# Designing a minibinder for a PaaX-like repressor domain

A tryptophan on a helix is the landmark of this site, which also includes hydrophobic strand residues and polar loops. The target is the central Cas2-like domain-containing protein of a PaaX-like transcriptional repressor from the Parcubacteria group, and the binder has 90 residues. Every structure and outcome here is a prediction, and none comes from measurement.

Target sequence: MLYRIDEIQLKKPTIWDKKWRLIMFDIPHNKKASRDALRAKLRQLDFYPLQKSVFVTPYPCEDEIDFIGSVFGVRSHILILSLPTFSEDGTWQNYFNLKKL

Starting binder: NLLVEVIFVDADGNVTRDSDSDEEKPDVDVEVEVKNGVVTVTVDGRVYIRTYPADSDVRVIVVIFQDANGRQLVIIVVKDGDDYEVAVFQ

The predicted pose of the binder on its target:
Amino acid sequence: MLYRIDEIQLKKPTIWDKKWRLIMFDIPHNKKASRDALRAKLRQLDFYPLQKSVFVTPYPCEDEIDFIGSVFGVRSHILILSLPTFSEDGTWQNYFNLKKL
Amino acid sequence: NLLVEVIFVDADGNVTRDSDSDEEKPDVDVEVEVKNGVVTVTVDGRVYIRTYPADSDVRVIVVIFQDANGRQLVIIVVKDGDDYEVAVFQ
Repeated sequence: MLYRIDEIQLKKPTIWDKKWRLIMFDIPHNKKASRDALRAKLRQLDFYPLQKSVFVTPYPCEDEIDFIGSVFGVRSHILILSLPTFSEDGTWQNYFNLKKL
Repeated sequence: NLLVEVIFVDADGNVTRDSDSDEEKPDVDVEVEVKNGVVTVTVDGRVYIRTYPADSDVRVIVVIFQDANGRQLVIIVVKDGDDYEVAVFQ
């Protein structure tokens, strides 16, 4: 399937697999424009910002992040980590409206 | 309500923090030492050690979460090229 950067969206399964996807990036300063573009795209796609370089989503996103990272030329600086749910993730669940899934 | 700190450490032991200096941070003592491929992460006295070849360009990422009750989740990622290891402390 061909992605277009201005049309890309995450698939949002109706049944949450109880995993968080932590998007972390360590982009060097000489690629700041790409870092800012990545951050802007992640916000546009409703990833929840935890810090400047760390975002979270409950949805599978590896293919989308691979594409976005390639478009901005920073794919090698991005890491996706899968975490199980934990007792104090209520703010994240509220943001994504997951309490009823 | 969740406090978050992110720490990056390179193979030479240089430390970079992702938060601004005036942000409220988790109340935890985290030290990371990287020397000659040996990665030592100490979290409130609990020690995580891994050894890599001395010429490896390892990158360490420590992510710390703290909730309103002071409970903490610490994630340590050590990246060596395309491979990485993850440790989780609670």

Each round makes substitutions in the working design, the best binder so far, and is judged against it.

## Around the target's Gln51, Lys52 and Ser53

Q: Round 1 puts threonine in place of Ser19, a loop residue that only grazes the target's Gln51. Is this version a better binder?

A: No, it is predicted to be poorer, and Ser19 stays. Threonine packs against Gln51 and hydrogen-bonds to it, while the binder's Arg71 gains a salt bridge with the target's Glu88. These favorable-looking contacts do not explain the loss.

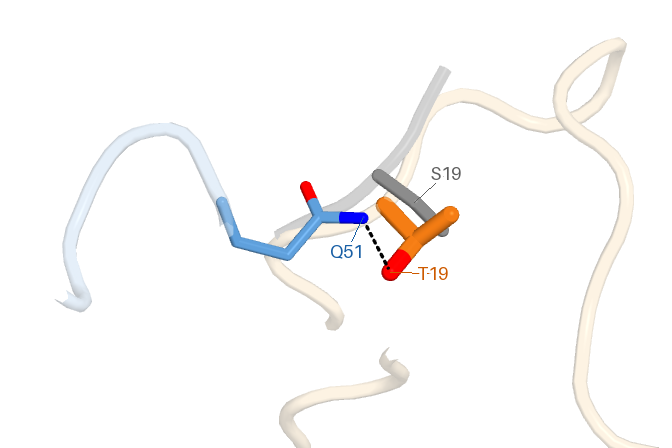
Threonine in place of Ser19 near the target's Gln51, with the old side chain gray, the new one orange and target residues blue. Throughout, dashed lines are the polar contacts of just the one model drawn; some don't hold up in repeat predictions, and the text doesn't count them.

Q: Round 2 puts methionine in place of Asp18, glutamate in place of Lys35 and asparagine in place of Asp80. Asp18, in a loop, packs against the target's Lys52 and Ser53 and hydrogen-bonds to their backbone and the serine side chain. The other two have no lasting target contact. Is binding unaffected?

A: No, predicted binding drops sharply, and the set is discarded. The variant has no reliable pose. Methionine cannot reproduce aspartate's hydrogen bonds, which makes it the natural suspect, but this round cannot separate the substitutions.

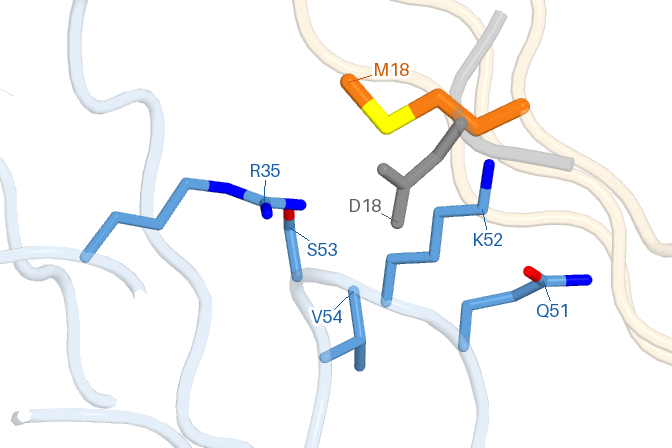
Methionine in place of Asp18, overlaid on the earlier pose near the target's Gln51, Lys52 and Ser53.

Q: Round 3 puts only serine in place of Asp18, the partner of the target's Lys52 and Ser53. Would this variant outcompete the working design?

A: No, it is expected to lose by a wide margin. Serine hydrogen-bonds to the target's Gln51 instead, and packing shifts elsewhere along the interface. A short, neutral hydroxyl apparently cannot replace a carboxylate at this loop, so Asp18 remains.

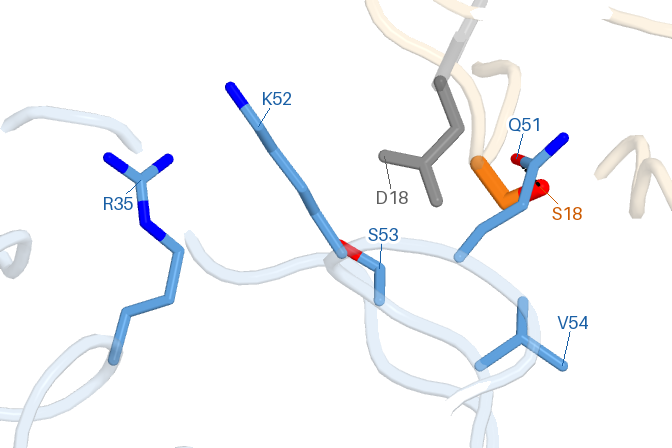
Serine in place of Asp18, with the target's Gln51, Lys52 and Ser53.

Q: Round 4 puts phenylalanine in place of Val4. This first-strand valine packs against the target's Leu50 and Gln51 and makes a backbone hydrogen bond to Gln51. Might the variant bind more poorly?

A: Yes, much poorer binding is predicted, and valine stays. The ring additionally reaches the target's Val54, but the backbone hydrogen bond disappears. The binder's Val6 also loses Gln51, and its Phe65 loses Leu50. The extra bulk probably props the surfaces apart.

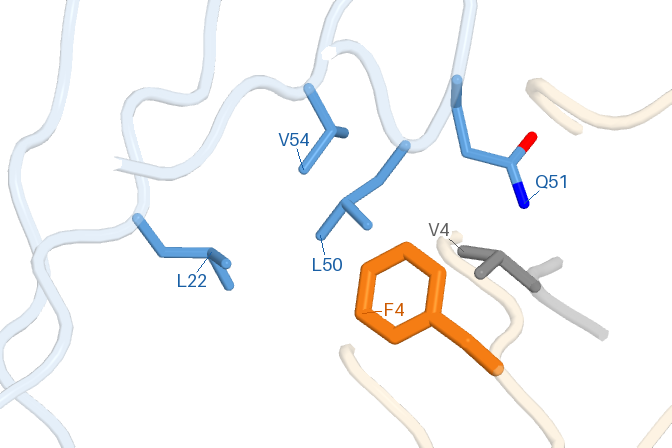
Phenylalanine in place of Val4, among the target's Leu22, Leu50, Gln51 and Val54.

Q: Round 5 puts tyrosine in place of Asp18, again removing the carboxylate beside the target's Lys52 and Ser53. How would the binder fare?

A: Likely far worse, according to the prediction, which finds no trustworthy pose. Small polar and large aromatic replacements have both failed, suggesting that this loop needs aspartate's particular reach and charge. Asp18 is retained.

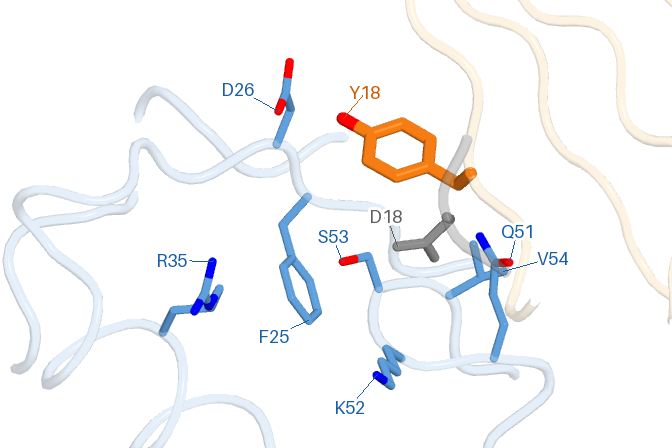
Tyrosine in place of Asp18, with target residues including Asp26, Lys52 and Ser53.

## Across the binder's sheet and adjoining loop

Q: Round 6 puts asparagine in place of Arg59, a sixth-strand residue in slight contact with the target's Asp26. What is the likely effect?

A: A loss in predicted binding, so arginine stays. Asparagine holds no target contact, and the binder's Asp18 lets go of the target's Lys52, although the Arg71 salt bridge appears again. A positive charge near Asp26 may help even without close contact.

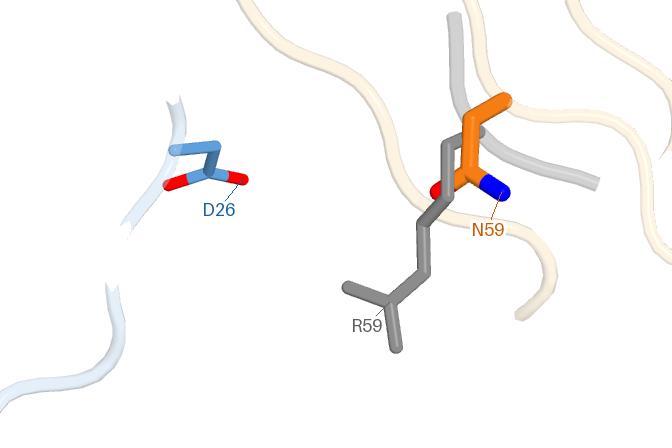
Asparagine in place of Arg59, near the target's Asp26.

Q: Round 7 puts glycine in place of Tyr84, which sits on the eighth strand and rests against the target's Leu79. Is this a better binder?

A: No, it is predicted to be much poorer and is rejected. No dependable pose emerges. Glycine removes the ring covering the leucine, and its flexibility may also weaken the strand.

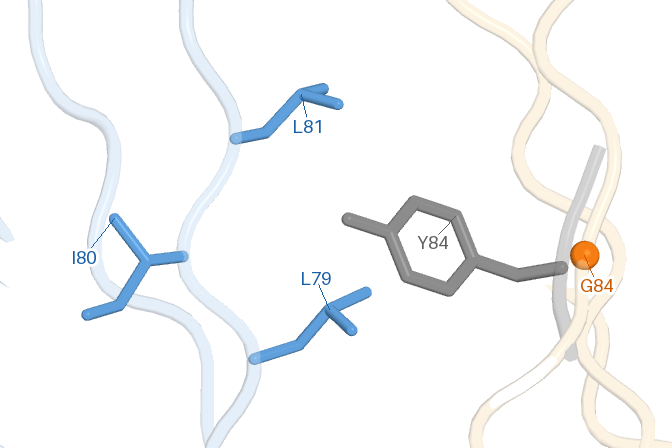
Glycine in place of Tyr84, overlaid on the earlier pose beside the target's Leu79, Ile80 and Leu81.

Q: Round 8 puts glutamate in place of Thr16, a second-strand residue with no persistent target contact. Is it true that binding would be unaffected?

A: No, predicted binding rises, and this becomes the working design. Glutamate has no persistent contact either, but the binder's Ile61 and Val63 now pack against the target's Met24, and Arg71 pairs with the target's Glu88. That salt bridge also appears in losing variants, so the Met24 packing is the likelier explanation. How glutamate brings it about is unclear.

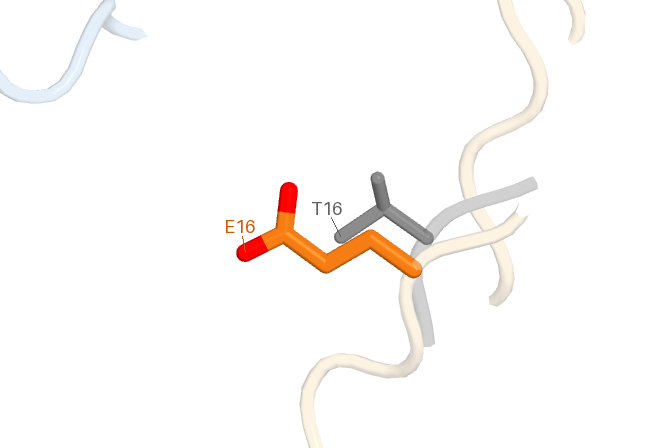
Glutamate in place of Thr16, with no target residue near enough to draw.

Q: Round 9 puts asparagine in place of Ser19, aspartate in place of Ser21 and isoleucine in place of Val63. In the loop, Ser19 brushes the target's Gln51 and Ser21 has no regular partner. On the sixth strand, Val63 packs against the target's Met24. Would the variant outcompete the working design?

A: Yes, the prediction says it would, and all three substitutions are carried forward. Asn19 packs against Gln51, Asp21 remains unpartnered and Ile63 keeps Met24. Isoleucine's extra carbon may fill the hydrophobic contact better, but no single substitution can take the credit.

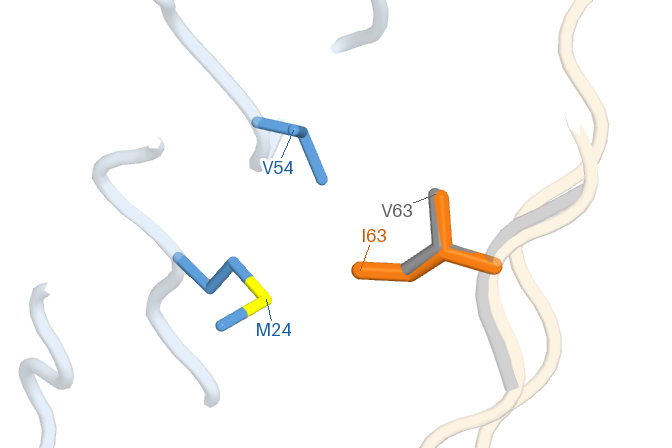
Isoleucine in place of Val63, beside the target's Met24 and Val54.

## Facing the target's Asp26 and Trp92

Q: Round 10 again puts asparagine in place of Arg59, which in the current working design packs against the target's Asp26 and forms a salt bridge with it. Might binding be poorer?

A: Yes, far poorer binding is expected, and Arg59 stays. Asparagine makes no lasting contact. The binder's Glu16 loses a hydrogen bond it has acquired to the target's His29 and lies close to the like-charged Asp26. The penalty exceeds that in round 6, plausibly because arginine now both pairs with Asp26 and offsets the neighboring glutamate.

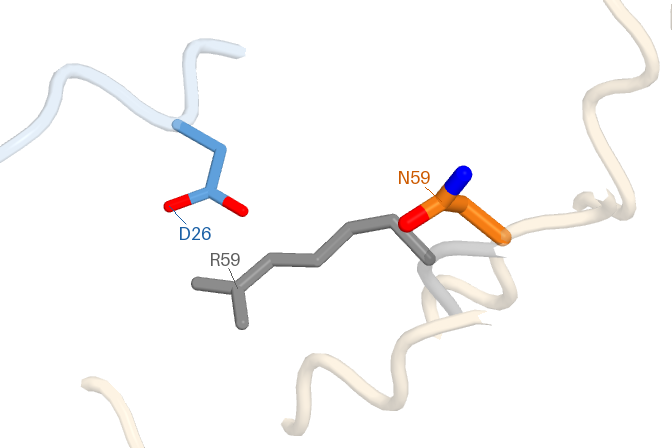
Asparagine in place of Arg59 in the updated design, with the target's Asp26.

Q: Round 11 puts valine in place of Phe65, whose ring extends from the sixth strand to the target's Leu22, Leu50 and Trp92. How would this variant fare?

A: Likely far worse in predicted binding, so phenylalanine is kept. Valine holds none of those contacts. Although hydrophobic and well suited to strands, it seems too short to reach this patch.

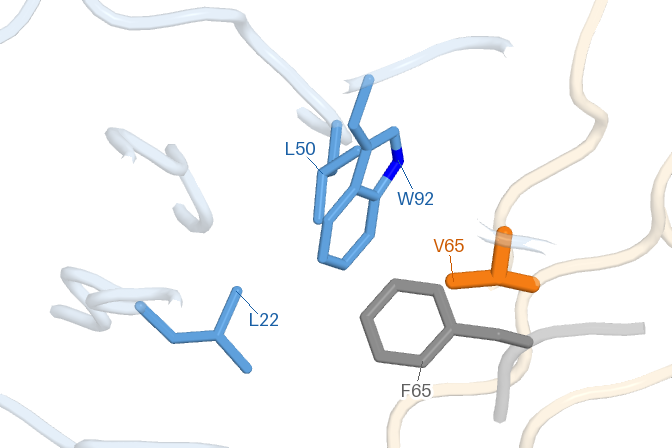
Valine in place of Phe65, facing the target's Leu22, Leu50 and Trp92.

Q: Round 12 puts tryptophan in place of Leu2, serine in place of Val4 and serine in place of Asp20. On the target, Leu2 packs against Phe86, Glu88 and Trp92, Val4 lies against Leu50 and Gln51, and Asp20 forms a salt bridge with Lys52. What is the likely effect?

A: A predicted loss in binding, and none is adopted. Trp2 keeps leucine's partners and adds packing and a hydrogen bond with the target's Thr91. Ser4 keeps the backbone bond to Gln51 and adds hydrogen bonds to Gln51 and the Leu50 backbone. Ser20 only skims Lys52. The lost salt bridge and reduced hydrophobic surface at position 4 may outweigh the additions, though the individual effects are unknown.

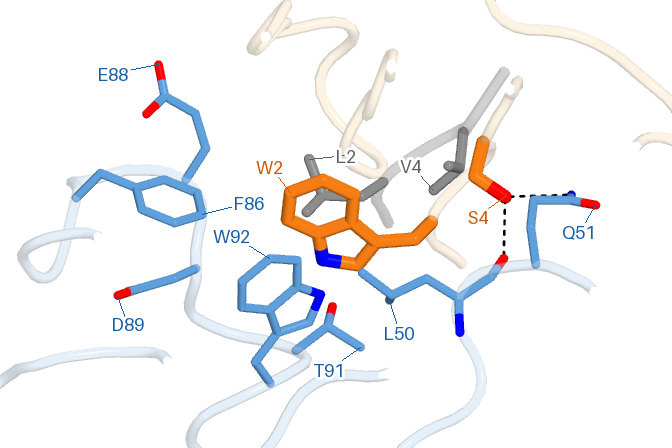
Tryptophan in place of Leu2 and serine in place of Val4, with target residues including Leu50, Gln51, Thr91 and Trp92.

Q: Round 13 puts histidine in place of Phe8, a first-strand residue packed against the target's Asp26. Is this version a better binder?

A: Yes, it is predicted to be better and becomes the working design. Histidine keeps the packing and hydrogen-bonds to the target's Asp26 and Ser53. The binder's Ile61 also meets Asp26, while some packing elsewhere lapses. A polar ring probably suits these neighbors because it satisfies groups that phenylalanine can only cover.

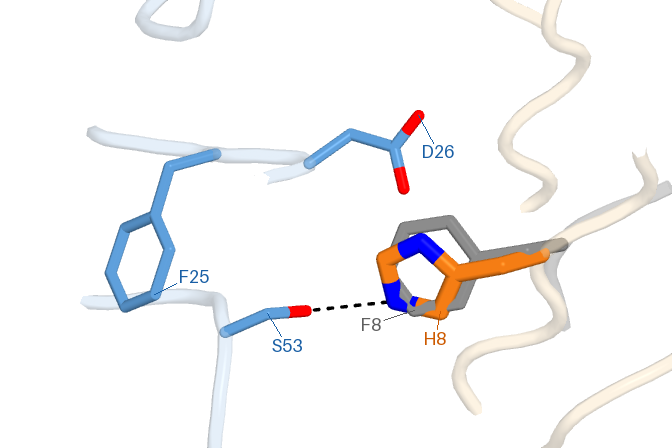
Histidine in place of Phe8, with the target's Phe25, Asp26 and Ser53.

## The binder's third, seventh and eighth strands

Q: Round 14 puts aspartate in place of Glu31, glutamate in place of Lys35 and arginine in place of Lys79. Glu31 and Lys35, on the third strand, have no steady partner, while Lys79, on the seventh, grazes the target's Ser76. Is binding unaffected?

A: No, predicted binding drops, and the set is discarded. None of the new residues holds a target contact. The binder's Tyr84 loses a hydrogen bond to the target's Ser76 backbone, and its Val86 loses the target's Leu81. The harm appears indirect and cannot be assigned to one substitution.

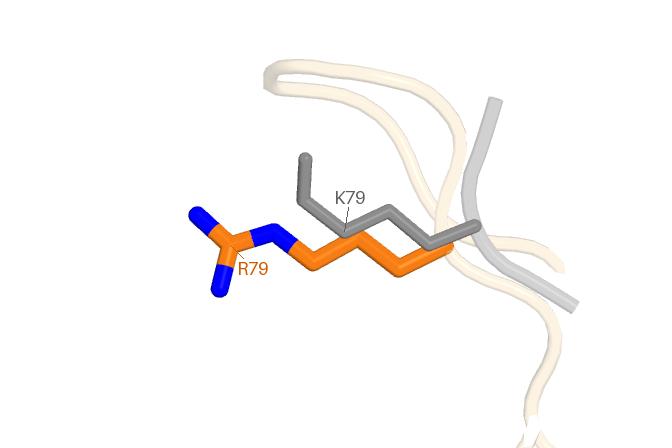
Arginine in place of Lys79, with the old binder overlaid on the new pose and no target residue near enough to draw.

Q: Round 15 puts only glutamate in place of Lys35, which has no steady target contact. Would this variant outcompete the working design?

A: Plausibly not; they look evenly matched in the prediction, and lysine stays. Glutamate makes no contact either. This suggests that the losses in rounds 2 and 14 arise mainly from the accompanying substitutions.

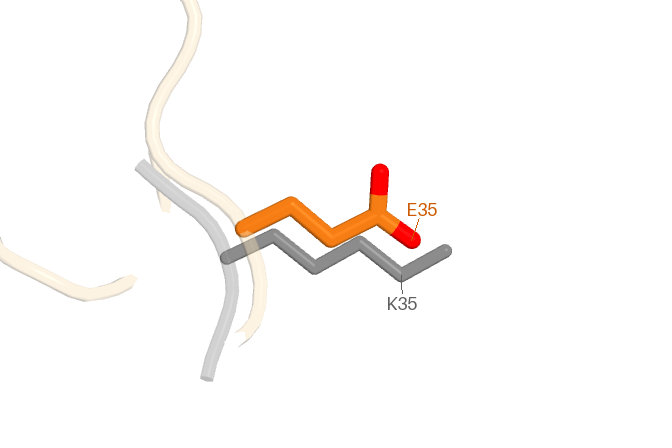
Glutamate in place of Lys35, with no target residue within drawing range.

Q: Round 16 puts arginine in place of Tyr84, which packs against the target's Leu79 and now hydrogen-bonds to its Ser76 backbone. Might the variant bind more poorly?

A: Yes, much poorer binding is predicted, with no reliable pose, and tyrosine stays. Since both glycine and arginine fail, side-chain length alone seems insufficient. The position probably needs a ring against the leucine, with tyrosine's hydroxyl as an added benefit.

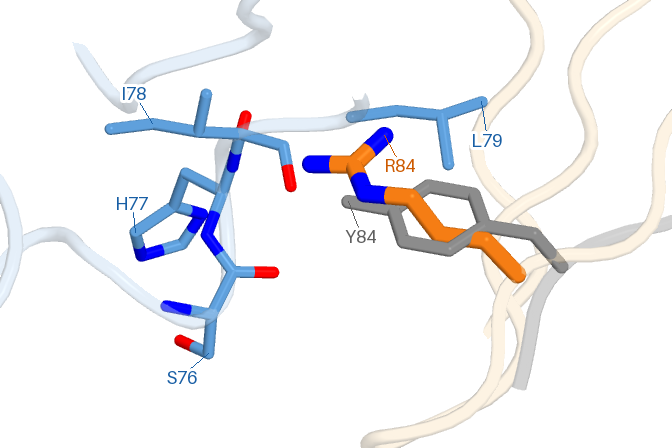
Arginine in place of Tyr84, overlaid on the earlier pose beside the target's Ser76, His77, Ile78 and Leu79.

## What this target wants

The best design is that of round 13, carrying His8, Glu16, Asn19, Asp21 and Ile63. It is predicted to bind far better than the starting binder, with a confidently modelled interface.

Final binder: NLLVEVIHVDADGNVERDNDDDEEKPDVDVEVEVKNGVVTVTVDGRVYIRTYPADSDVRVIVIIFQDANGRQLVIIVVKDGDDYEVAVFQ

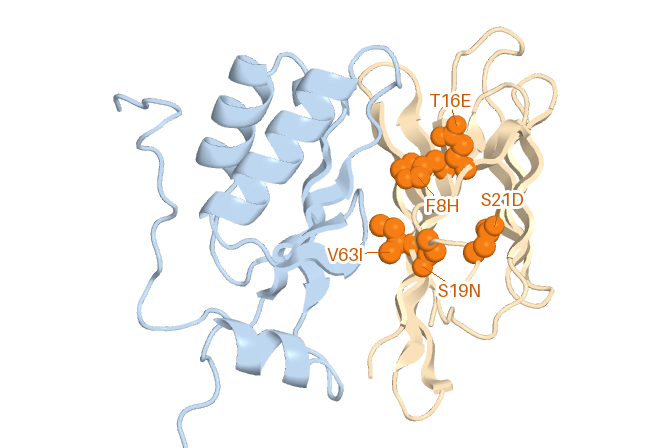
The final complex, with the target pale blue, the binder pale orange and side chains that differ from the start as orange spheres.

At the target's polar loops, the predictions favor closely matched partners. They call for Asp18 against Lys52 and Ser53, a polar ring at position 8 between Asp26 and Ser53, and arginine at 59 to pair with Asp26. Glu16, which reaches His29 in the final model, is also favored. Asp20 pairing with Lys52 looks worth keeping, though it is never tested alone.

On the hydrophobic surface, the predictions favor Phe65 against the target's Leu22, Leu50 and Trp92, Tyr84 against its Leu79, and an aliphatic residue at 63 against its Met24. Position 4 appears to need a compact side chain that preserves the backbone bond to the target's Gln51.

They disfavor replacing Asp18, crowding position 4, removing the charge at 59 and giving up the rings at 65 or 84. Added contacts alone are a poor guide, since several variants gain hydrogen bonds and still lose predicted binding.